# Reading substitutions at a minibinder interface

The target is a glutathione-dependent formaldehyde-activating enzyme from Gammaproteobacteria: MKRTGGCQCGKVRYEVTGEPMQQVFCYCSDCQTRTGGDKWFGIWYHHDNFKFTGEVETKTFTRKGSSGHDVHQHYCPECGVTVCADITIGQFYTIAGPSFDDAESLEPKMAIFTASAPKWAVLPTTIPVFDTFPSNM

The starting design is a 67-residue minibinder: GDKDLPPLSEEGAAIIIFSNFQLYGIPVDPKILAAALKIIMKNKMNAKQAHRFMKKIMEALQKKRQQ

The target site combines hydrophobic side chains, including Trp44, Ile89, Phe92 and Phe133, with polar groups from Gln22, Ser66, Ser67 and His69. The binder meets it mainly through its first helix, with further contacts from its loops and its second and third helices. All structures here are computed, and every statement about binding is a prediction from a modelled interface, not a measurement.

## Glutamate 11 to serine, histidine 51 to leucine

With this pair, the modelled interface deteriorates sharply from the start, and the binder cannot be placed reliably. Binder Glu11 originally hydrogen-bonds to target Ser66, and binder His51 to the backbone of target Ile89. Serine may be too short for the first bond, and leucine's side chain cannot make the second. Either could be responsible.

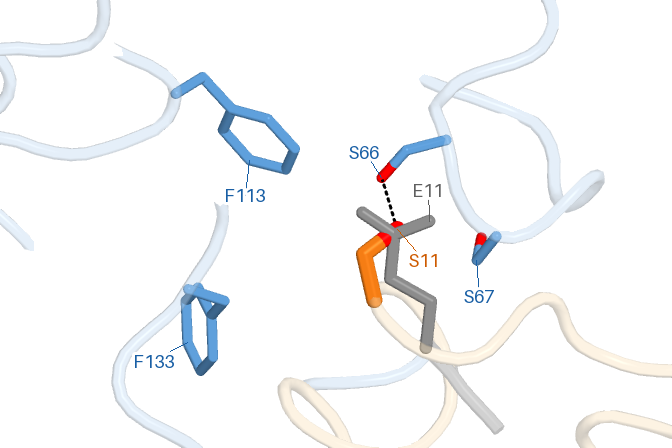
Glutamate 11 to serine near target Ser66 and Ser67, with the old side chain gray, the new one orange and target residues blue. Only one of the repeated predictions is pictured each time, with dashes for its possible hydrogen bonds; a bond that most other predictions lack is treated as absent in the text.

## Glycine 12 to tyrosine, serine 19 to aspartate, alanine 47 to arginine

These substitutions are expected to hurt badly, leaving no dependable pose. Binder Gly12 and Ala47 only graze target Ile89, while binder Ser19 hydrogen-bonds to the backbone of target Gly90 and rests against Phe92. These small residues may occupy spaces unsuited to bulk or charge.

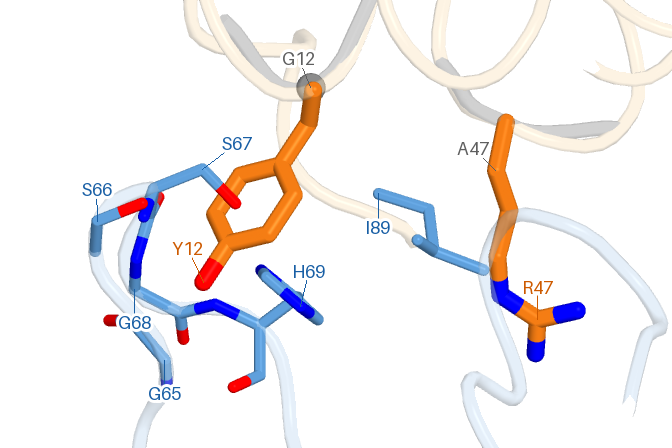
Glycine 12 to tyrosine and alanine 47 to arginine, overlaid on the earlier pose near target Ser67 and Ile89.

## Glutamine 22 to valine

The modelled interface deteriorates greatly, and the binder's position becomes uncertain. Binder Gln22 lies against target Met21 and hydrogen-bonds to the target's own Gln22. Valine is shorter and lacks an amide, so it probably sacrifices both reach and polar pairing.

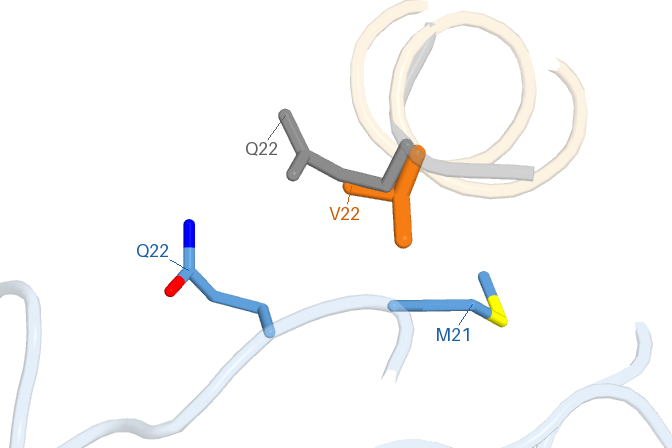
Glutamine 22 to valine, overlaid on the earlier pose beside target Met21 and Gln22.

## Isoleucine 16 to phenylalanine, glutamine 22 to histidine, histidine 51 to valine

This design is expected to hurt binding severely and yields no trustworthy pose. It alters the binder's packing on target Ile89 together with its hydrogen-bonding partners for target Gln22 and the Ile89 backbone, so the loss cannot be assigned to one substitution.

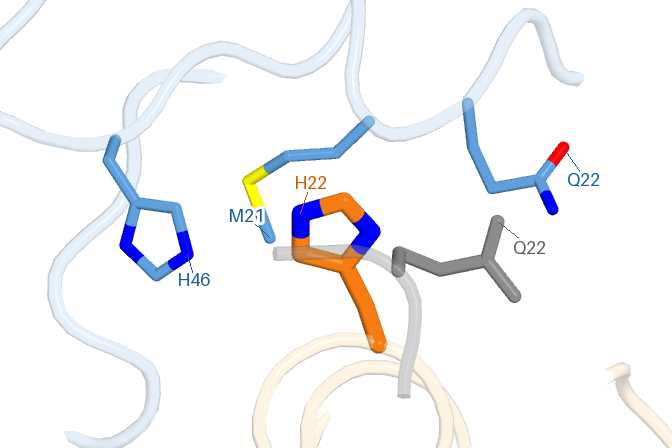
Glutamine 22 to histidine beside target Met21, Gln22 and His46.

## Glutamate 11 to tryptophan

Tryptophan brings a large deterioration in the modelled interface, with no settled placement. Binder Glu11 sits against target Ser66 and Ser67, and a bulky, rigid indole may fit poorly beside these small polar loop residues.

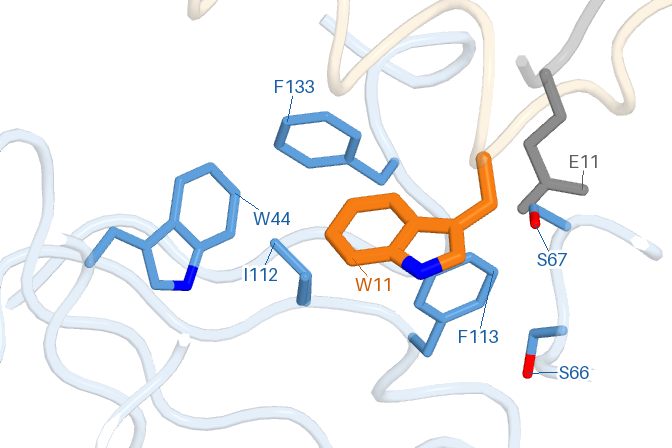
Glutamate 11 to tryptophan near target Ser66, Ser67, Phe113 and Phe133.

## Serine 19 to tyrosine

Tyrosine here is expected to hurt greatly, and no reliable arrangement emerges. Binder Ser19 is close enough to bond to the backbone of target Gly90, which suggests too little room for an aromatic ring.

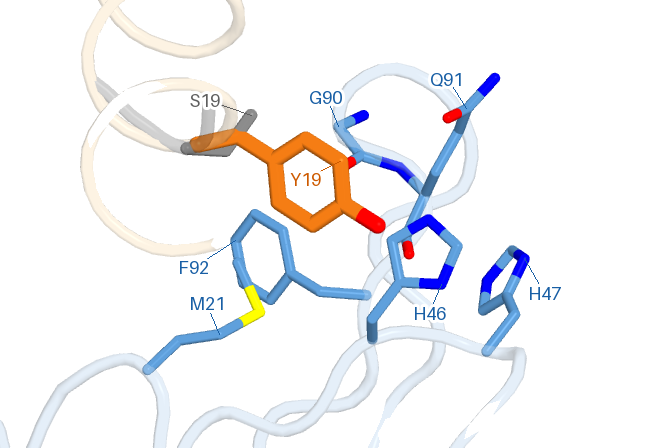
Serine 19 to tyrosine, overlaid on the earlier pose near target Gly90, Gln91 and Phe92.

## Phenylalanine 18 to serine

The modelled interface deteriorates steeply, leaving the pose unresolved. Binder Phe18 nestles among target Trp44, Met110, Phe133 and Pro134. A small hydroxyl side chain presumably cannot cover that hydrophobic patch as the ring does.

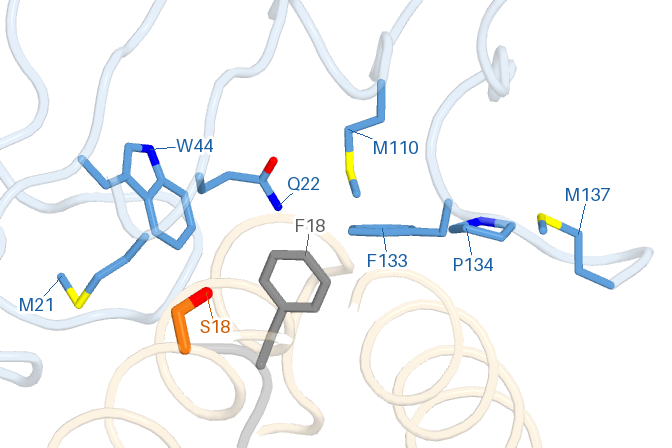
Phenylalanine 18 to serine among target Trp44, Met110, Phe133 and Pro134.

## Alanine 14 to arginine

The modelled interface improves greatly, and this design replaces the start as the running best. Binder Ala14 touches target Phe133, whereas Arg14 lies against Ser135. A long, flexible side chain with a polar tip may suit this target loop, though the exchange of contacts hardly explains so large a gain.

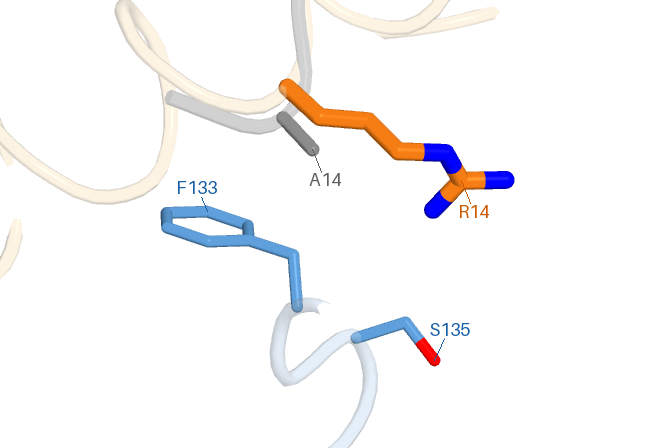
Alanine 14 to arginine beside target Phe133 and Ser135.

## Serine 19 to alanine

On the Arg14 design, alanine is expected to hurt considerably and is not kept. The binder adopts a different pose, in which residue 19 leaves target Gly90 and Phe92 and bonds through its backbone to target Gln22. Removing the hydroxyl may release a hydrogen bond that positions the helix in this sequence.

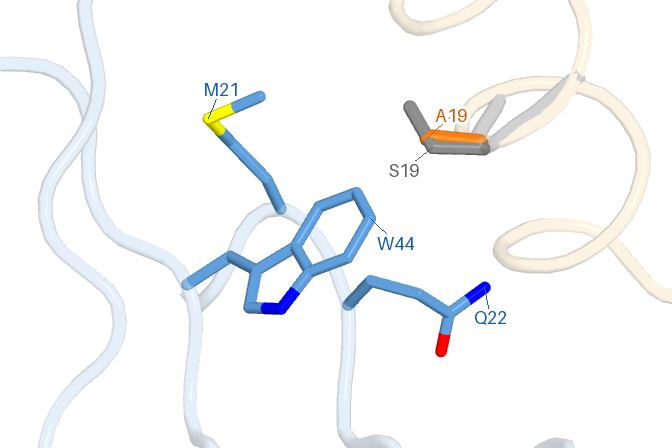
Serine 19 to alanine near target Met21, Gln22 and Trp44, with the old binder overlaid on the new pose.

## Glutamate 11 to glutamine, isoleucine 15 to methionine, isoleucine 16 to valine

Together these are expected to help, and all three enter the running best. Binder Met15 keeps isoleucine's contacts with target Ile89 and Phe133 and adds Ile87 and Phe92. Binder Gln11 stays against target Ser67 without the bond to Ser66, and binder Val16 only brushes target Ile89. Elsewhere, binder Leu8 gains target His69, and binder Ala47 gains target Ile89. Broader packing may outweigh the losses, but no substitution is isolated.

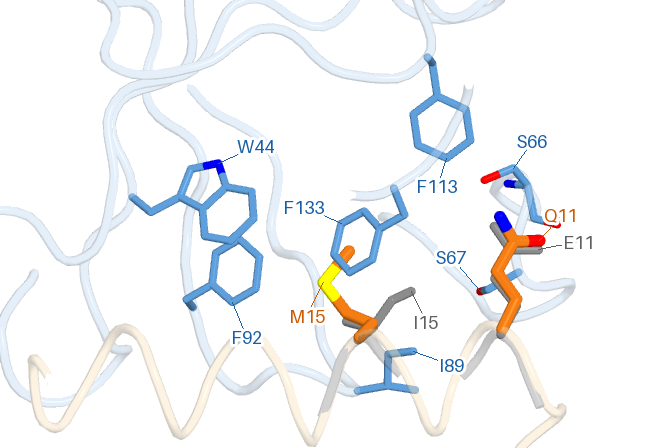
Isoleucine 15 to methionine and glutamate 11 to glutamine near target Ser67, Ile89, Phe92 and Phe133.

## Methionine 15 to threonine, serine 19 to arginine

Against the new running best, the modelled interface deteriorates drastically and lacks a credible pose. Binder Met15 and Ser19 both touch target Phe92. Threonine probably underfills this hydrophobic area, while arginine may crowd it with a charged group.

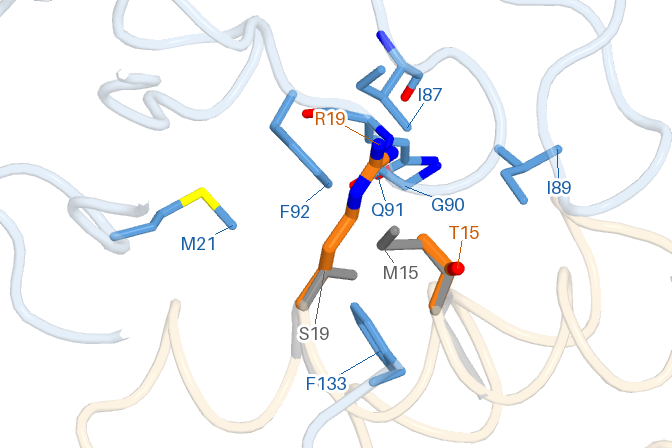
Methionine 15 to threonine and serine 19 to arginine, overlaid on the earlier pose near target Ile89 and Phe92.

## Arginine 14 to histidine, methionine 15 to phenylalanine, glutamine 22 to methionine

This combination is expected to hurt heavily, with the binder's placement left in doubt. In the running best, Arg14 now hydrogen-bonds to the backbone of target Met137, which histidine may not reach. Phenylalanine is also more rigid than binder Met15, and methionine lacks the amide that pairs with target Gln22. Any of these could contribute.

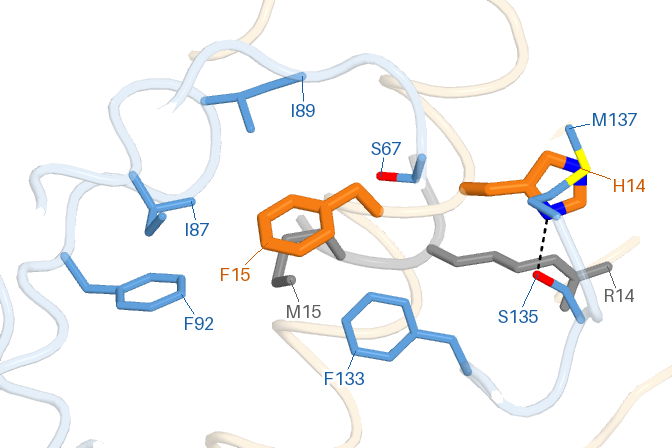
Methionine 15 to phenylalanine and arginine 14 to histidine near target Phe92, Phe133 and Met137.

## Glutamine 11 to tyrosine, arginine 14 to histidine, serine 19 to glutamine

A large deterioration of the modelled interface follows, without a clear pose. The design enlarges the binder residues facing target Ser67 and Phe92 and replaces the arginine bonded to target Met137. Crowding and lost reach are both plausible.

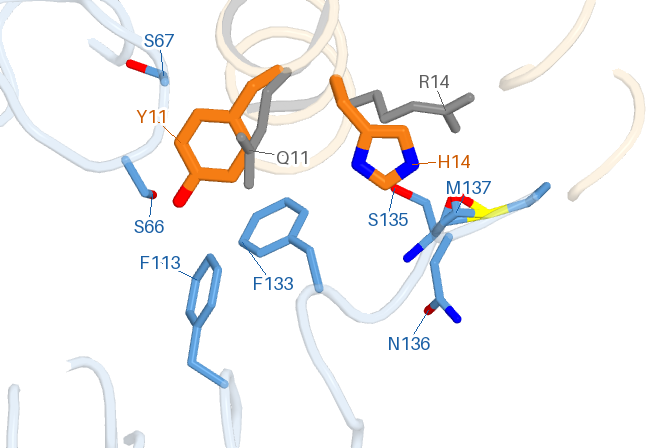
Glutamine 11 to tyrosine and arginine 14 to histidine, overlaid on the earlier pose near target Ser67, Phe133 and Met137.

## Methionine 15 to arginine

Arginine at this position is expected to hurt severely, and the binder finds no convincing fit. Binder Met15 sits among target Ile87, Ile89, Phe92 and Phe133. Burying a charge among these nonpolar side chains is probably costly, even though arginine is favored one position earlier.

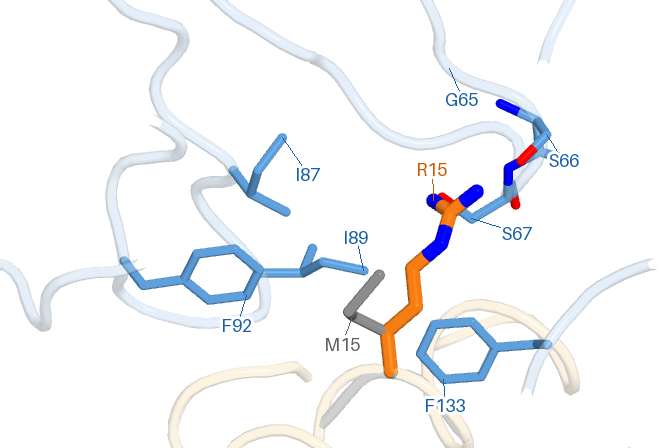
Methionine 15 to arginine, overlaid on the earlier pose among target Ile87, Ile89, Phe92 and Phe133.

## Methionine 15 to isoleucine, serine 19 to alanine

The modelled interface improves, and both substitutions are carried forward. The restored binder Ile15 touches target Ile89, Phe92 and Phe133 but gives up Ile87, while binder Ala19 keeps serine's contact with target Phe92. These contacts do not explain the gain.

Alanine's earlier failure may reflect context. In the design edited here, Ser19 already lacks its bond to target Gly90, so the hydroxyl may have become dispensable.

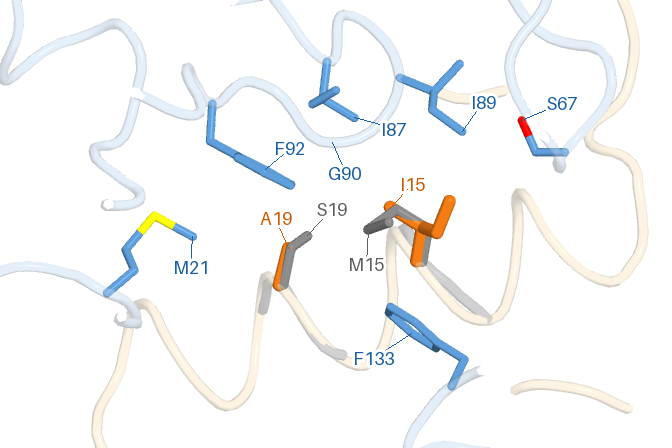
Methionine 15 to isoleucine and serine 19 to alanine near target Ile89, Gly90, Phe92 and Phe133.

## Proline 7 to valine, leucine 8 to phenylalanine

These loop substitutions are expected to hurt, and neither is kept. Binder Pro7 skims target His69, whereas Val7 makes no consistent contact. Binder Phe8 retains leucine's contact with target Ile89 but loses His69. The backbone bond from binder Ser9 to target His69 also disappears, and target Ile89 gains binder Val16 while losing Ala47. The pattern suggests a loop shifted away from target His69.

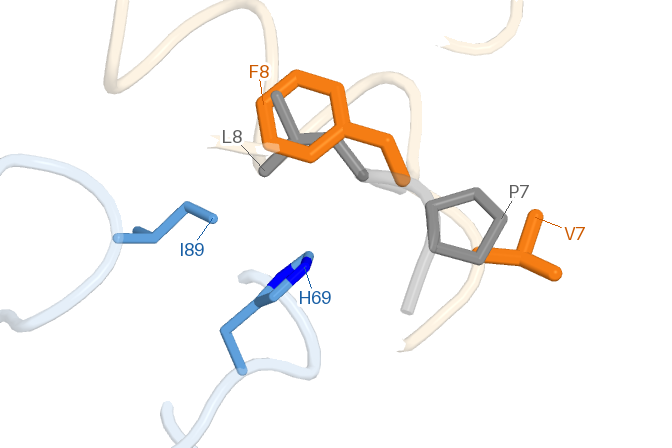
Leucine 8 to phenylalanine and proline 7 to valine beside target His69 and Ile89.

## Leucine 8 to glutamine, alanine 19 to phenylalanine, histidine 51 to serine

Here the modelled interface deteriorates sharply, and no pose can be trusted. Glutamine puts a polar group where binder Leu8 meets target Ile89, phenylalanine may crowd target Phe92, and serine may fall short of the target backbone that binder His51 reaches. Their separate effects are unknown.

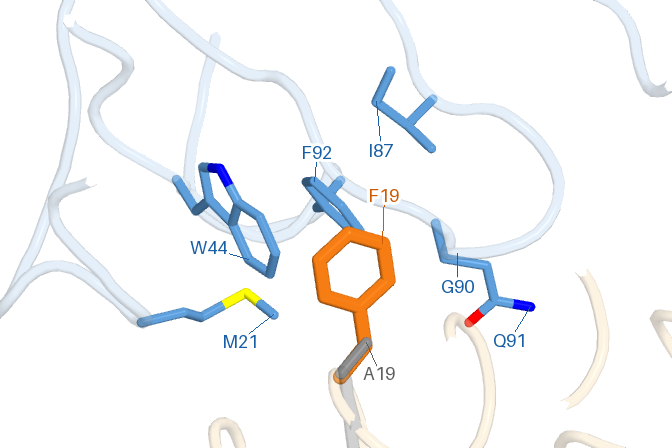
Alanine 19 to phenylalanine, overlaid on the earlier pose near target Met21, Gly90 and Phe92.

## What this target wants from a binder

The best design overall comes from methionine 15 to isoleucine with serine 19 to alanine: GDKDLPPLSEQGARIVIFANFQLYGIPVDPKILAAALKIIMKNKMNAKQAHRFMKKIMEALQKKRQQ

It differs from the start at Gln11, Arg14, Val16 and Ala19, and its interface is confidently predicted and greatly improved in the model.

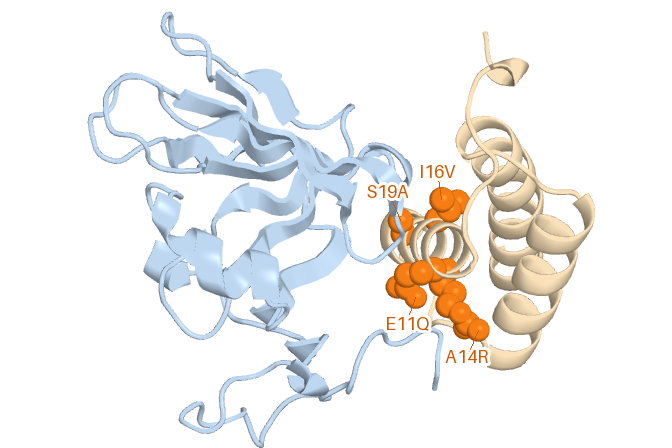
The final complex, with the target pale blue, the binder pale orange and side chains that differ from the start as orange spheres.

The predictions favor a hydrophobic face on the binder's first helix: aromatic Phe18 against the patch around target Trp44, and isoleucine or methionine at 15 against target Ile89, Phe92 and Phe133. Binder position 19 fares best small, with the choice of serine or alanine depending on the surrounding sequence.

Around that face, they favor binder Arg14 beside the target's Phe133 loop and binder Gln22 paired with target Gln22. The best design also retains Leu8 and Ser9 against target His69, and His51 bonded to the backbone of target Ile89, although none of these is tested alone.

Single substitutions argue against tryptophan at binder position 11, arginine at 15, serine at 18, tyrosine at 19 and valine at 22. By inference, the predictions disfavor bulk in tight spaces, charged or small polar groups in place of the main hydrophobic side chains, and loss of the glutamine pairing.